A tyrosine on a strand of the target sits between the two sides of this site, with a helix on one hand and loops bearing charged residues on the other. The target is a Phage-Barnase-EndoU-ColicinE5/D-RelE like nuclease 3 domain-containing protein from Bacilli, and the binder is a 115-residue nanobody.

Target sequence: MELVIKIIGSISEDIKRKLGIKTDINNIIMSDGFIKHLEKRNHQNMYKYLDNVSDIIKNPDYIGVNPREKSASLEYVKLYEDNVLLGIKIDIKKDYFYIAIMHEISNLKLSQRIKNKRLIKFDKK

Starting nanobody: QLQLVESGGGLVQAGGSMRLSCAASRNIDYDIGGWHRQAPGKQRELVAKILESVTYYADSVKGRFTISRDNTKNTVYLQMNSLKVEDTAVYYCAAFDADLDRSYWGQGTQVTVSS

A model of the two together, with the target as the first chain:
């Protein structure tokens, strides 16, 4: 099945520097396949934040890297009524980043990731 | 093990201001602190939360309420300005202790806004 993709934002140079990400790739895309994935039962609680994805990319509250991945796997978190996490991965062959996951992050996991410096506070100024 | 003590509630006229305090029995620097409220016959709702200096506010209180914390006193505050009759509720302080994976709640303090 052919996926329709669109650019939903970009990773800022400030974030790349703070996270130690070395790449010329900037664009972050979101596919219609990912949107359809959020419509399924096990992810429908996050569907209501779909309109906020661009805001999370532009103005995250916390940012970090997932240490369990071989390649760059970014985490952007923003506090709404729910704590929303975007997982963002790189596709070097296609020359973009993409939204890989979107889910709630529990207060427990969020606090633990801040304490162990996996997530850091992001101040745009 | 974590104790939360609320203070500052009471009766206030519409348009007035009130400050709630929530003193914690220990350091809460990395724990999420928050205020919830419950009006008679309604479900408890999140009013505001704070993690470090990051804040969230319910739409109904944005621009009128400010949550803050003083880590030297282990205290979370809720400054409530431009109060409305609709703000009348029992206000509860809450904290989430990540180390114990538990939520802790204060006893609640009544806020009554008269017209």
């Amino acid at each position: 099945m052919e996926l329709v993709i669109k650019i939903i934002g970009s990773i800022s140079e400030d974030i790349k520097r703070k996270l130690g990400i070395k790449t010329d790739i900037n664009n972050i895309i979101m596919s219609d396949g990912f949107i359809k994935h959020l419509e399924k039962r096990n992810h429908q609680n996050m569907y209501k934040y779909l309109d906020n994805v661009s805001d999370i990319i532009k103005n995250p509250d916390y940012i970090g890297v997932n240490p369990r991945e071989k390649s760059a796997s970014l985490e952007y978190v923003k506090l709404y009524e729910d704590n929303v996490l975007l997982g963002i991965k790189i596709d070097i062959k296609k020359d973009y980043f993409y939204i890989a996951i979107m889910h709630e992050i529990s207060n427990l996991k969020l606090s633990q990731r801040i304490k162990n410096k996996r997530l850091i506070k992001f101040d745009k100024k | 093990q974590l104790q939360l003590v609320e203070s500052g509630g009471g009766l206030v006229q519409a348009g007035g201001s009130m400050r709630l305090s929530c003193a914690a029995s220990r350091n809460i620097d990395y724990d999420i602190g928050g205020w919830h409220r419950q009006a008679p016959g309604k479900q408890r709702e999140l009013v505001a939360k704070i993690l470090e200096s990051v804040t969230y506010y319910a739409d109904s209180v944005k621009g009128r309420f400010t949550i803050s914390r003083d880590n030297t006193k282990n205290t979370v505050y809720l400054q409530m300005n431009s109060l409305k009759v609709e703000d009348t509720a029992v206000y509860y302080c809450a904290a989430f202790d990540a180390d114990l994976d538990r939520s802790y709640w204060g006893q609640g303090t009544q806020v009554t806004v008269s017209s």

All structures and effects here come from a prediction model and may not match real binding. Numbering runs sequentially along each chain, without an antibody scheme. Every change is in the binder and is made on the running best, initially the starting design.

The first step is I32T/L51W/Y56F. Ile32 in CDR1 rests on target Asn107. In CDR2, Leu51 lies against target Tyr62, Leu110 and Ile114, its backbone hydrogen-bonded to Tyr62, while Tyr56 covers target Tyr80 and Glu81. According to the structural model, the combination decreases binding. Phe56 keeps its contacts, but Thr32 only grazes Asn107, and Trp51 leaves Tyr62 to lie along the helix. The indole may be too bulky, though the changes cannot be separated.

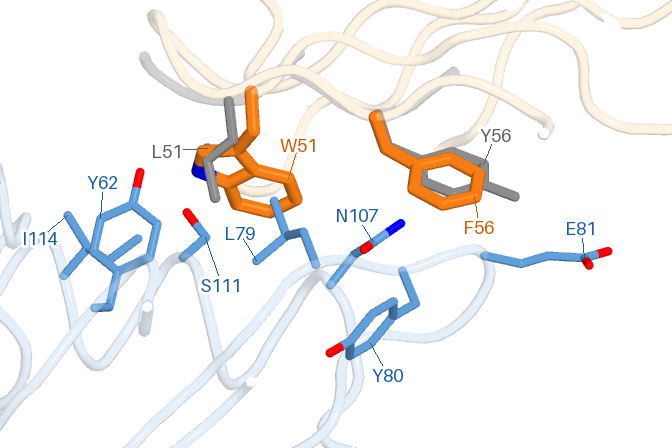
L51W and Y56F near target Tyr62, Tyr80, Glu81 and Ile114, with old side chains gray, new ones orange and target residues blue. Only one of the repeated predictions is pictured each time, with dashes for its possible hydrogen bonds; the text follows the consensus of the predictions, so the two can differ.

I32L rebranches the side chain resting on target Asn107. It is expected to leave binding as is, and is not kept. Leu32 still meets Asn107 and gains a backbone hydrogen bond to target Ser111, while binder Tyr30 loses its own, which looks like an even trade.

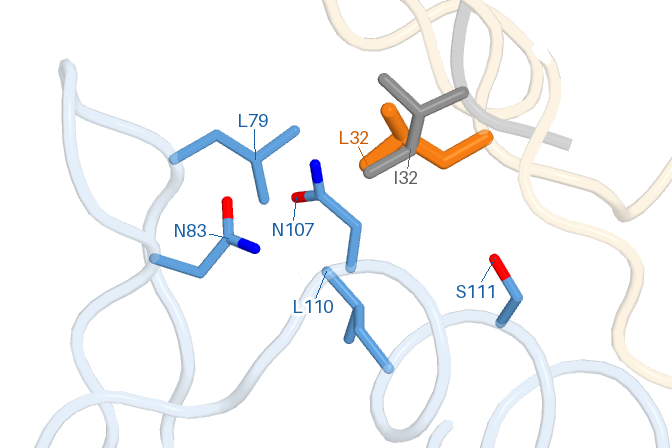
I32L beside target Asn107, Leu110 and Ser111.

K49D replaces a CDR2 lysine that lies on target Leu79 and hydrogen-bonds to Asn83 and the backbone of Tyr80 and Glu81. Should the binder carry it, predicted affinity will fall sharply. No reliable complex emerges, plausibly because a short carboxylate cannot donate hydrogen bonds to this acidic loop.

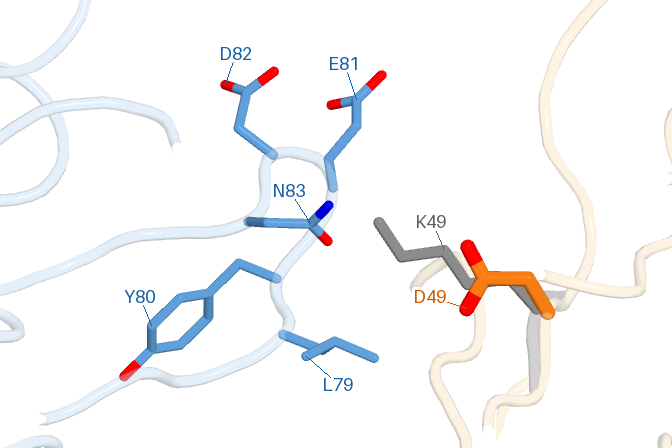
K49D laid onto the earlier design's pose, beside target Leu79 through Asn83.

Y30W/I32T/E52F alters Ile32 again, along with Tyr30, which leans on target Ile114 and Lys115, and Glu52, which hydrogen-bonds to target Tyr62. In the model, this mutant should bind far less avidly than the running best. Its placement is uncertain, so contacts cannot tell us which change is responsible.

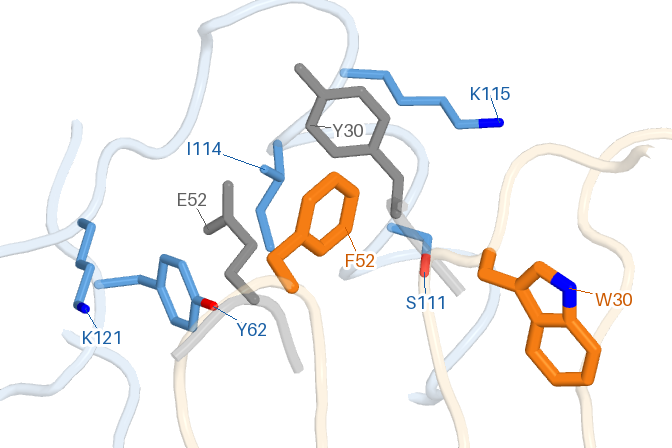
E52F and Y30W near target Tyr62, Ile114, Lys115 and Lys121.

L51Y puts a phenol where leucine nestles among target Tyr62, Leu110 and Ile114. The computed call is binding greatly weakened relative to the running best. Tyr51 retains only Ile114, and binder Tyr30 loses its hold on the helix. I suspect the ring overfills the space and displaces CDR1.

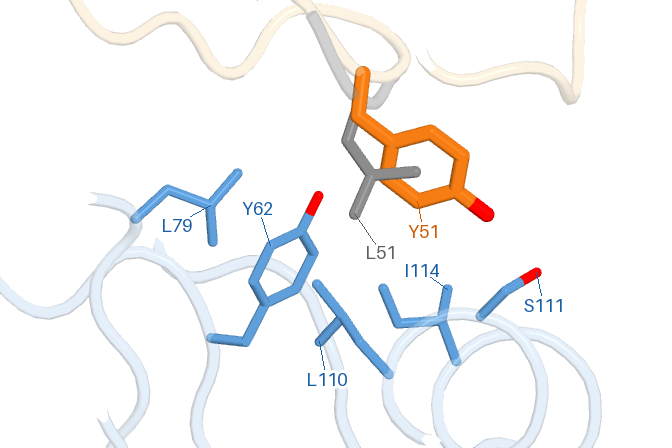
L51Y among target Tyr62, Leu110 and Ile114.

F96Y adds a hydroxyl to the CDR3 ring lying on target Asn107 and Leu108. For predicted binding it is inconsequential, and Phe96 stays. Both contacts persist, suggesting that the ring does the work.

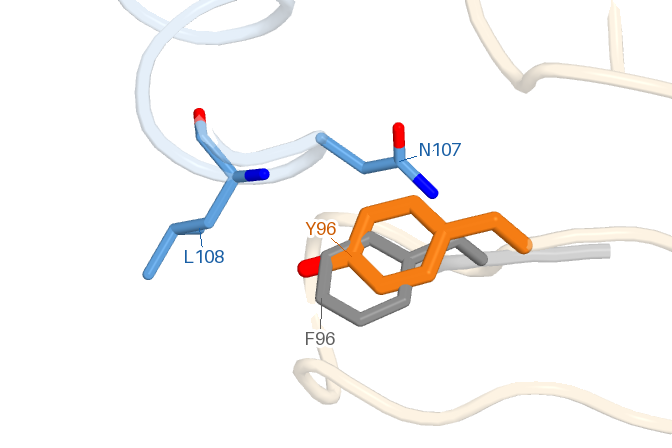
F96Y beside target Asn107 and Leu108.

G33V/E52L/S103T removes the glutamate bonded to target Tyr62 and changes two positions with no consistent target contact. According to the model, it decreases binding. Leu52 merely brushes target Tyr62 and Ile114, while Val33 and Thr103 stay off the interface. The lost hydrogen bond is a plausible cause, but replacing glycine could also strain CDR1.

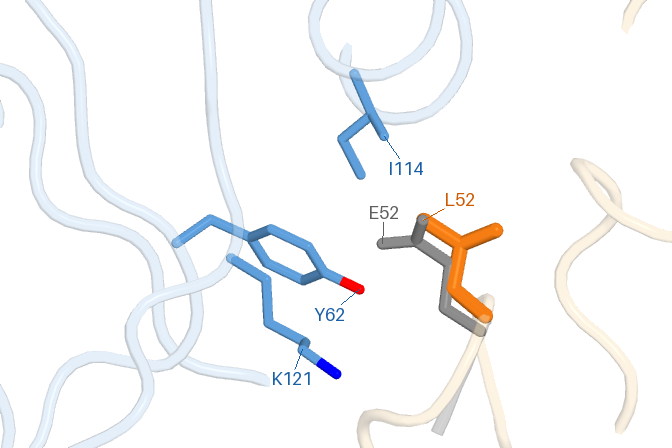
E52L near target Tyr62, Ile114 and Lys121.

K49M keeps a long side chain at target Leu79 but removes the amine bonded to the adjoining loop. It is expected to weaken binding severely. The model cannot settle on a pose, which suggests that length without the charged tip is insufficient.

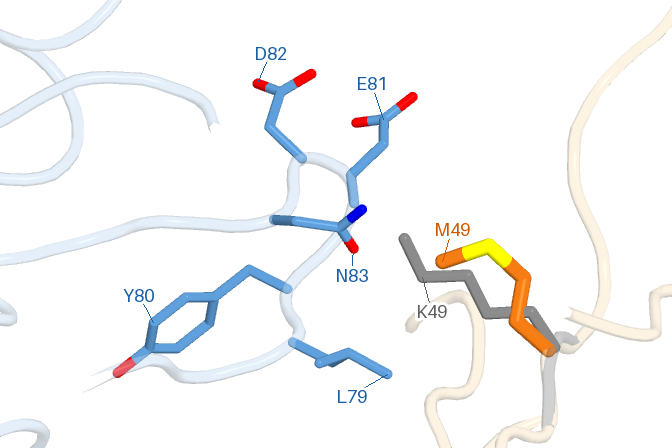
K49M laid onto the earlier design's pose, beside target Leu79 through Asn83.

L51H brings an imidazole to leucine's place among target Tyr62, Leu110 and Ile114. Should the binder carry it, computed affinity will drop steeply. The docking becomes unreliable, and a polar ring is probably a poor match for this greasy patch.

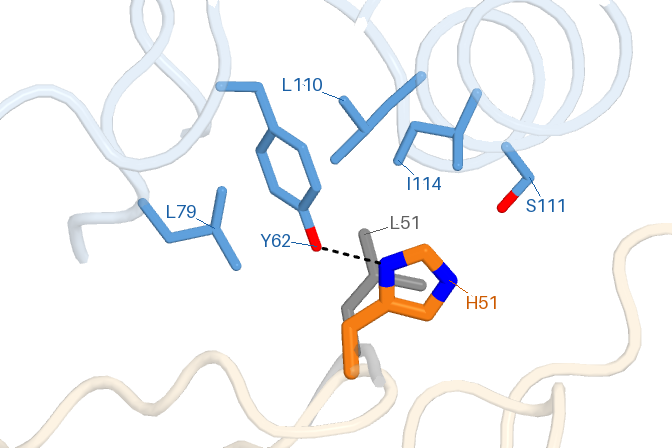
L51H with target Tyr62, Leu79, Leu110 and Ile114.

K49I substitutes a branched hydrocarbon for the lysine reaching target Tyr80, Glu81 and Asn83. The mutant is predicted to bind much less avidly than the running best. It finds no dependable placement, presumably because isoleucine offers none of those hydrogen bonds.

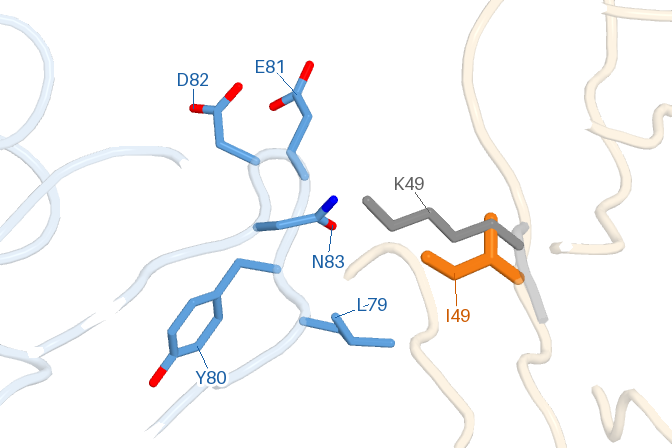
K49I beside target Leu79 through Asn83.

I32A trims the side chain on target Asn107 to a methyl. The model's call is much weaker binding than the running best. Ala32 hardly reaches Asn107, binder Tyr30 loses target Ile114, and target Tyr62 loses both its packing with binder Leu51 and its bond to Glu52. Since leucine is tolerated here, hydrophobic bulk seems to brace the neighbouring residues.

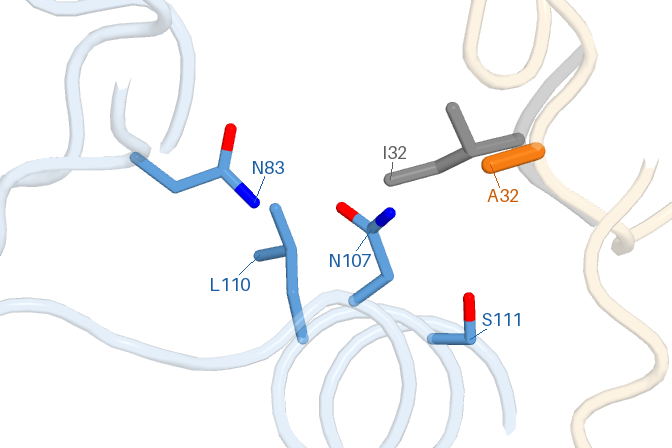
I32A near target Asn83, Asn107, Leu110 and Ser111.

Y30W/I32N/L51Y changes three residues facing the target helix between Asn107 and Lys115. For predicted binding it is very harmful. There is no trustworthy pose to inspect, but L51Y is damaging alone and could account for the result.

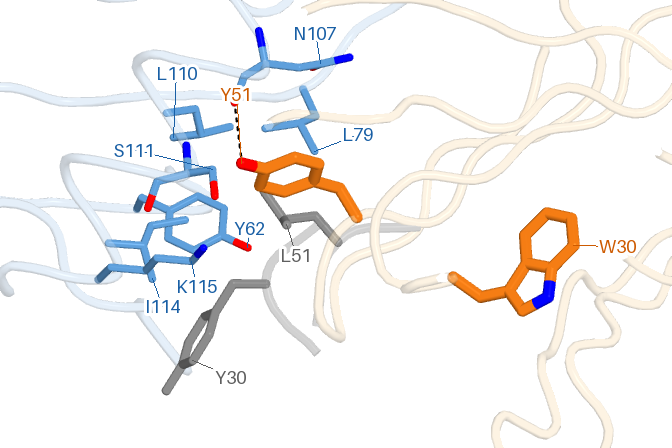
L51Y and Y30W near target Tyr62, Leu110, Ile114 and Lys115.

K49Y offers a phenol in place of the amine bonded to the target's Tyr80 loop. According to the model, it greatly decreases binding. The complex is poorly defined, and a neutral hydroxyl on a rigid ring apparently cannot stand in for an ammonium group.

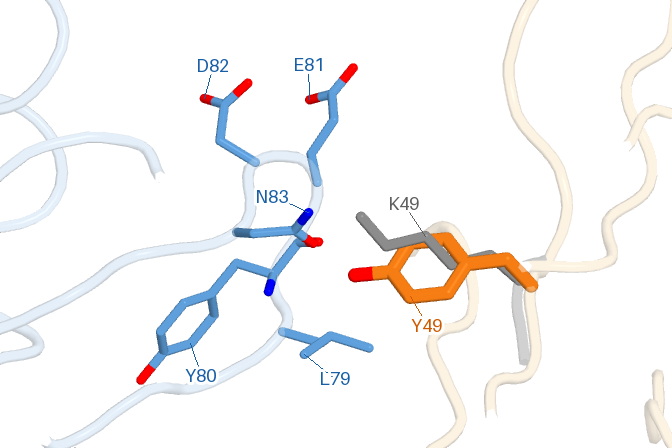
K49Y laid onto the earlier design's pose, beside target Leu79 through Asn83.

Y30A/E52Y/A98Q removes the ring on target Ile114 and Lys115, replaces the glutamate at target Tyr62, and enlarges a CDR3 alanine that skims target Leu108, Ser111 and Gln112. It is expected to weaken binding drastically. With no credible pose, the blame cannot be apportioned.

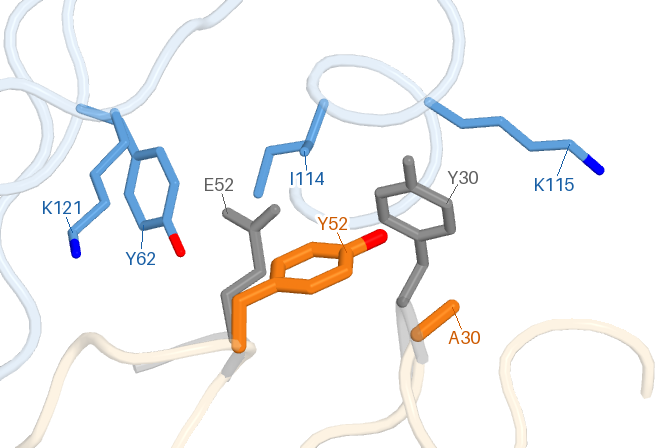
E52Y and Y30A near target Tyr62, Ile114, Lys115 and Lys121.

E52M/Y56K/D99A changes the hydrogen-bond partner of target Tyr62, the ring over target Tyr80 and Glu81, and the aspartate salt-bridged to target Lys115. Should the binder carry all three, modelled affinity will fall a long way. Its position becomes uncertain, perhaps because separate parts of the interface are disturbed together.

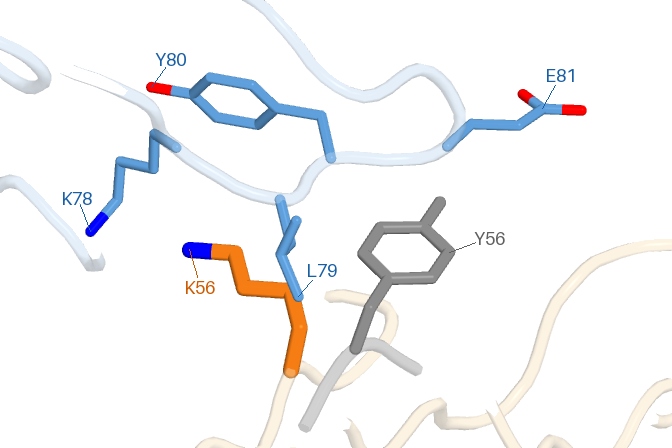
Y56K beside target Lys78 through Glu81.

L100V shortens a CDR3 residue that makes no lasting contact with the target. In the model, the mutant should bind more avidly than the running best, and it takes over that role. Val100 has no stable contact either, so the contacts do not explain the gain.

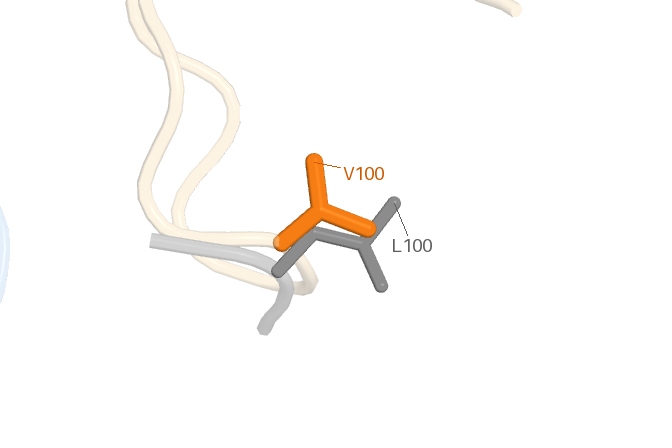
L100V, with no target residue close enough to be drawn.

V54K/D97S/S103T is made on the L100V design. Val54 in CDR2 sits against target Asp61, Tyr62, Leu79 and Lys121, while Asp97 and Ser103 have no regular target partner. The computed call is greatly improved binding, and all three changes are carried forward. Lys54 gives up Leu79 but keeps the other contacts, adding a salt bridge to target Asp123 and a hydrogen bond to the backbone of Phe122. Binder Glu52 now leans on Lys121, and Ser97 grazes target Leu108. The lysine's polar contacts are the likeliest explanation, though no variant isolates it.

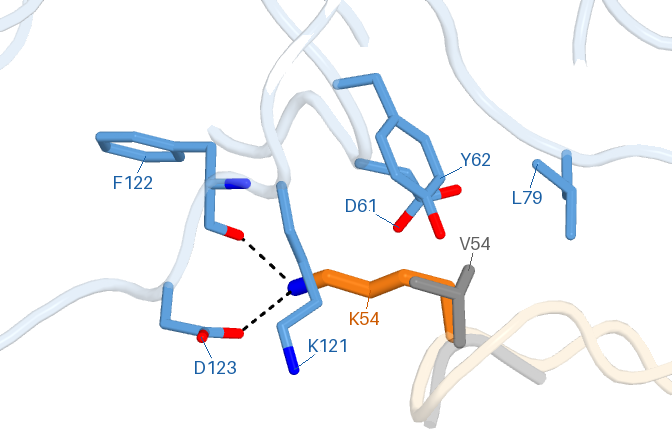
V54K among target Asp61, Tyr62, Lys121, Phe122 and Asp123.

K54F/F96N/V100F replaces that lysine at target Phe122 and Asp123, the ring on target Asn107, and a valine that now brushes target Leu108. For predicted binding it is very harmful, and it is dropped. Phe54 keeps the packing but loses both polar links, and binder Leu51 loses its backbone bond to target Tyr62. Asn96 gains a hydrogen bond to Asn107, and Phe100 still only skims Leu108. The losses in CDR2 may dominate, but the CDR3 changes could contribute.

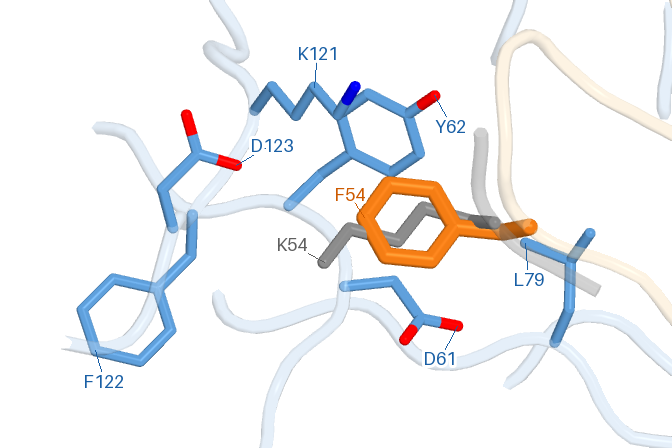
K54F among target Asp61, Tyr62, Lys121, Phe122 and Asp123.

The best design of the series is V54K/D97S/L100V/S103T, predicted to bind far better than the start, with a confidently modelled interface.

Its sequence: QLQLVESGGGLVQAGGSMRLSCAASRNIDYDIGGWHRQAPGKQRELVAKILESKTYYADSVKGRFTISRDNTKNTVYLQMNSLKVEDTAVYYCAAFSADVDRTYWGQGTQVTVSS

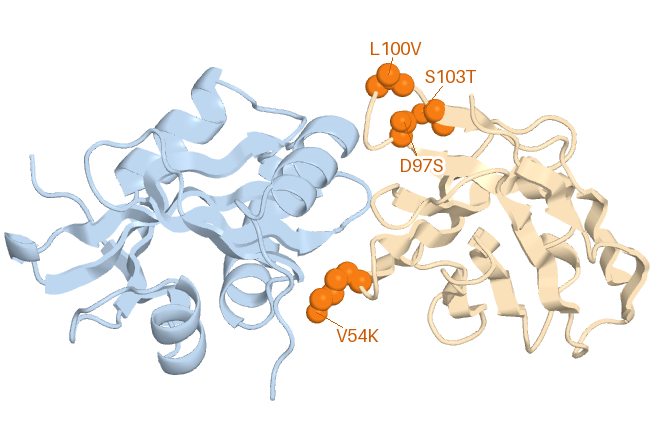
The whole final complex, with the target pale blue, the binder pale orange and side chains that differ from the start as orange spheres.

The predictions favor a binder whose CDR2 presents two lysines with a leucine between them. Lys49 donates hydrogen bonds to the target's Tyr80 to Asn83 segment, and the acidic, aliphatic and aromatic replacements tried all fare far worse. Leu51 fits among target Tyr62, Leu110 and Ile114, where rings are best avoided. Lys54 reaches target Phe122 and Asp123, although its benefit is seen only together with Ser97 and Thr103.

Against the target helix, the model prefers isoleucine or leucine to alanine at binder position 32, and accepts phenylalanine or tyrosine at 96. It also favors Val100 over leucine, for no visible reason. Binder Tyr30, Glu52, Tyr56 and Asp99 supply aromatic packing, a hydrogen bond to target Tyr62 and a salt bridge to target Lys115. They are changed only in combinations, all predicted to weaken binding, so the cautious choice is to keep them.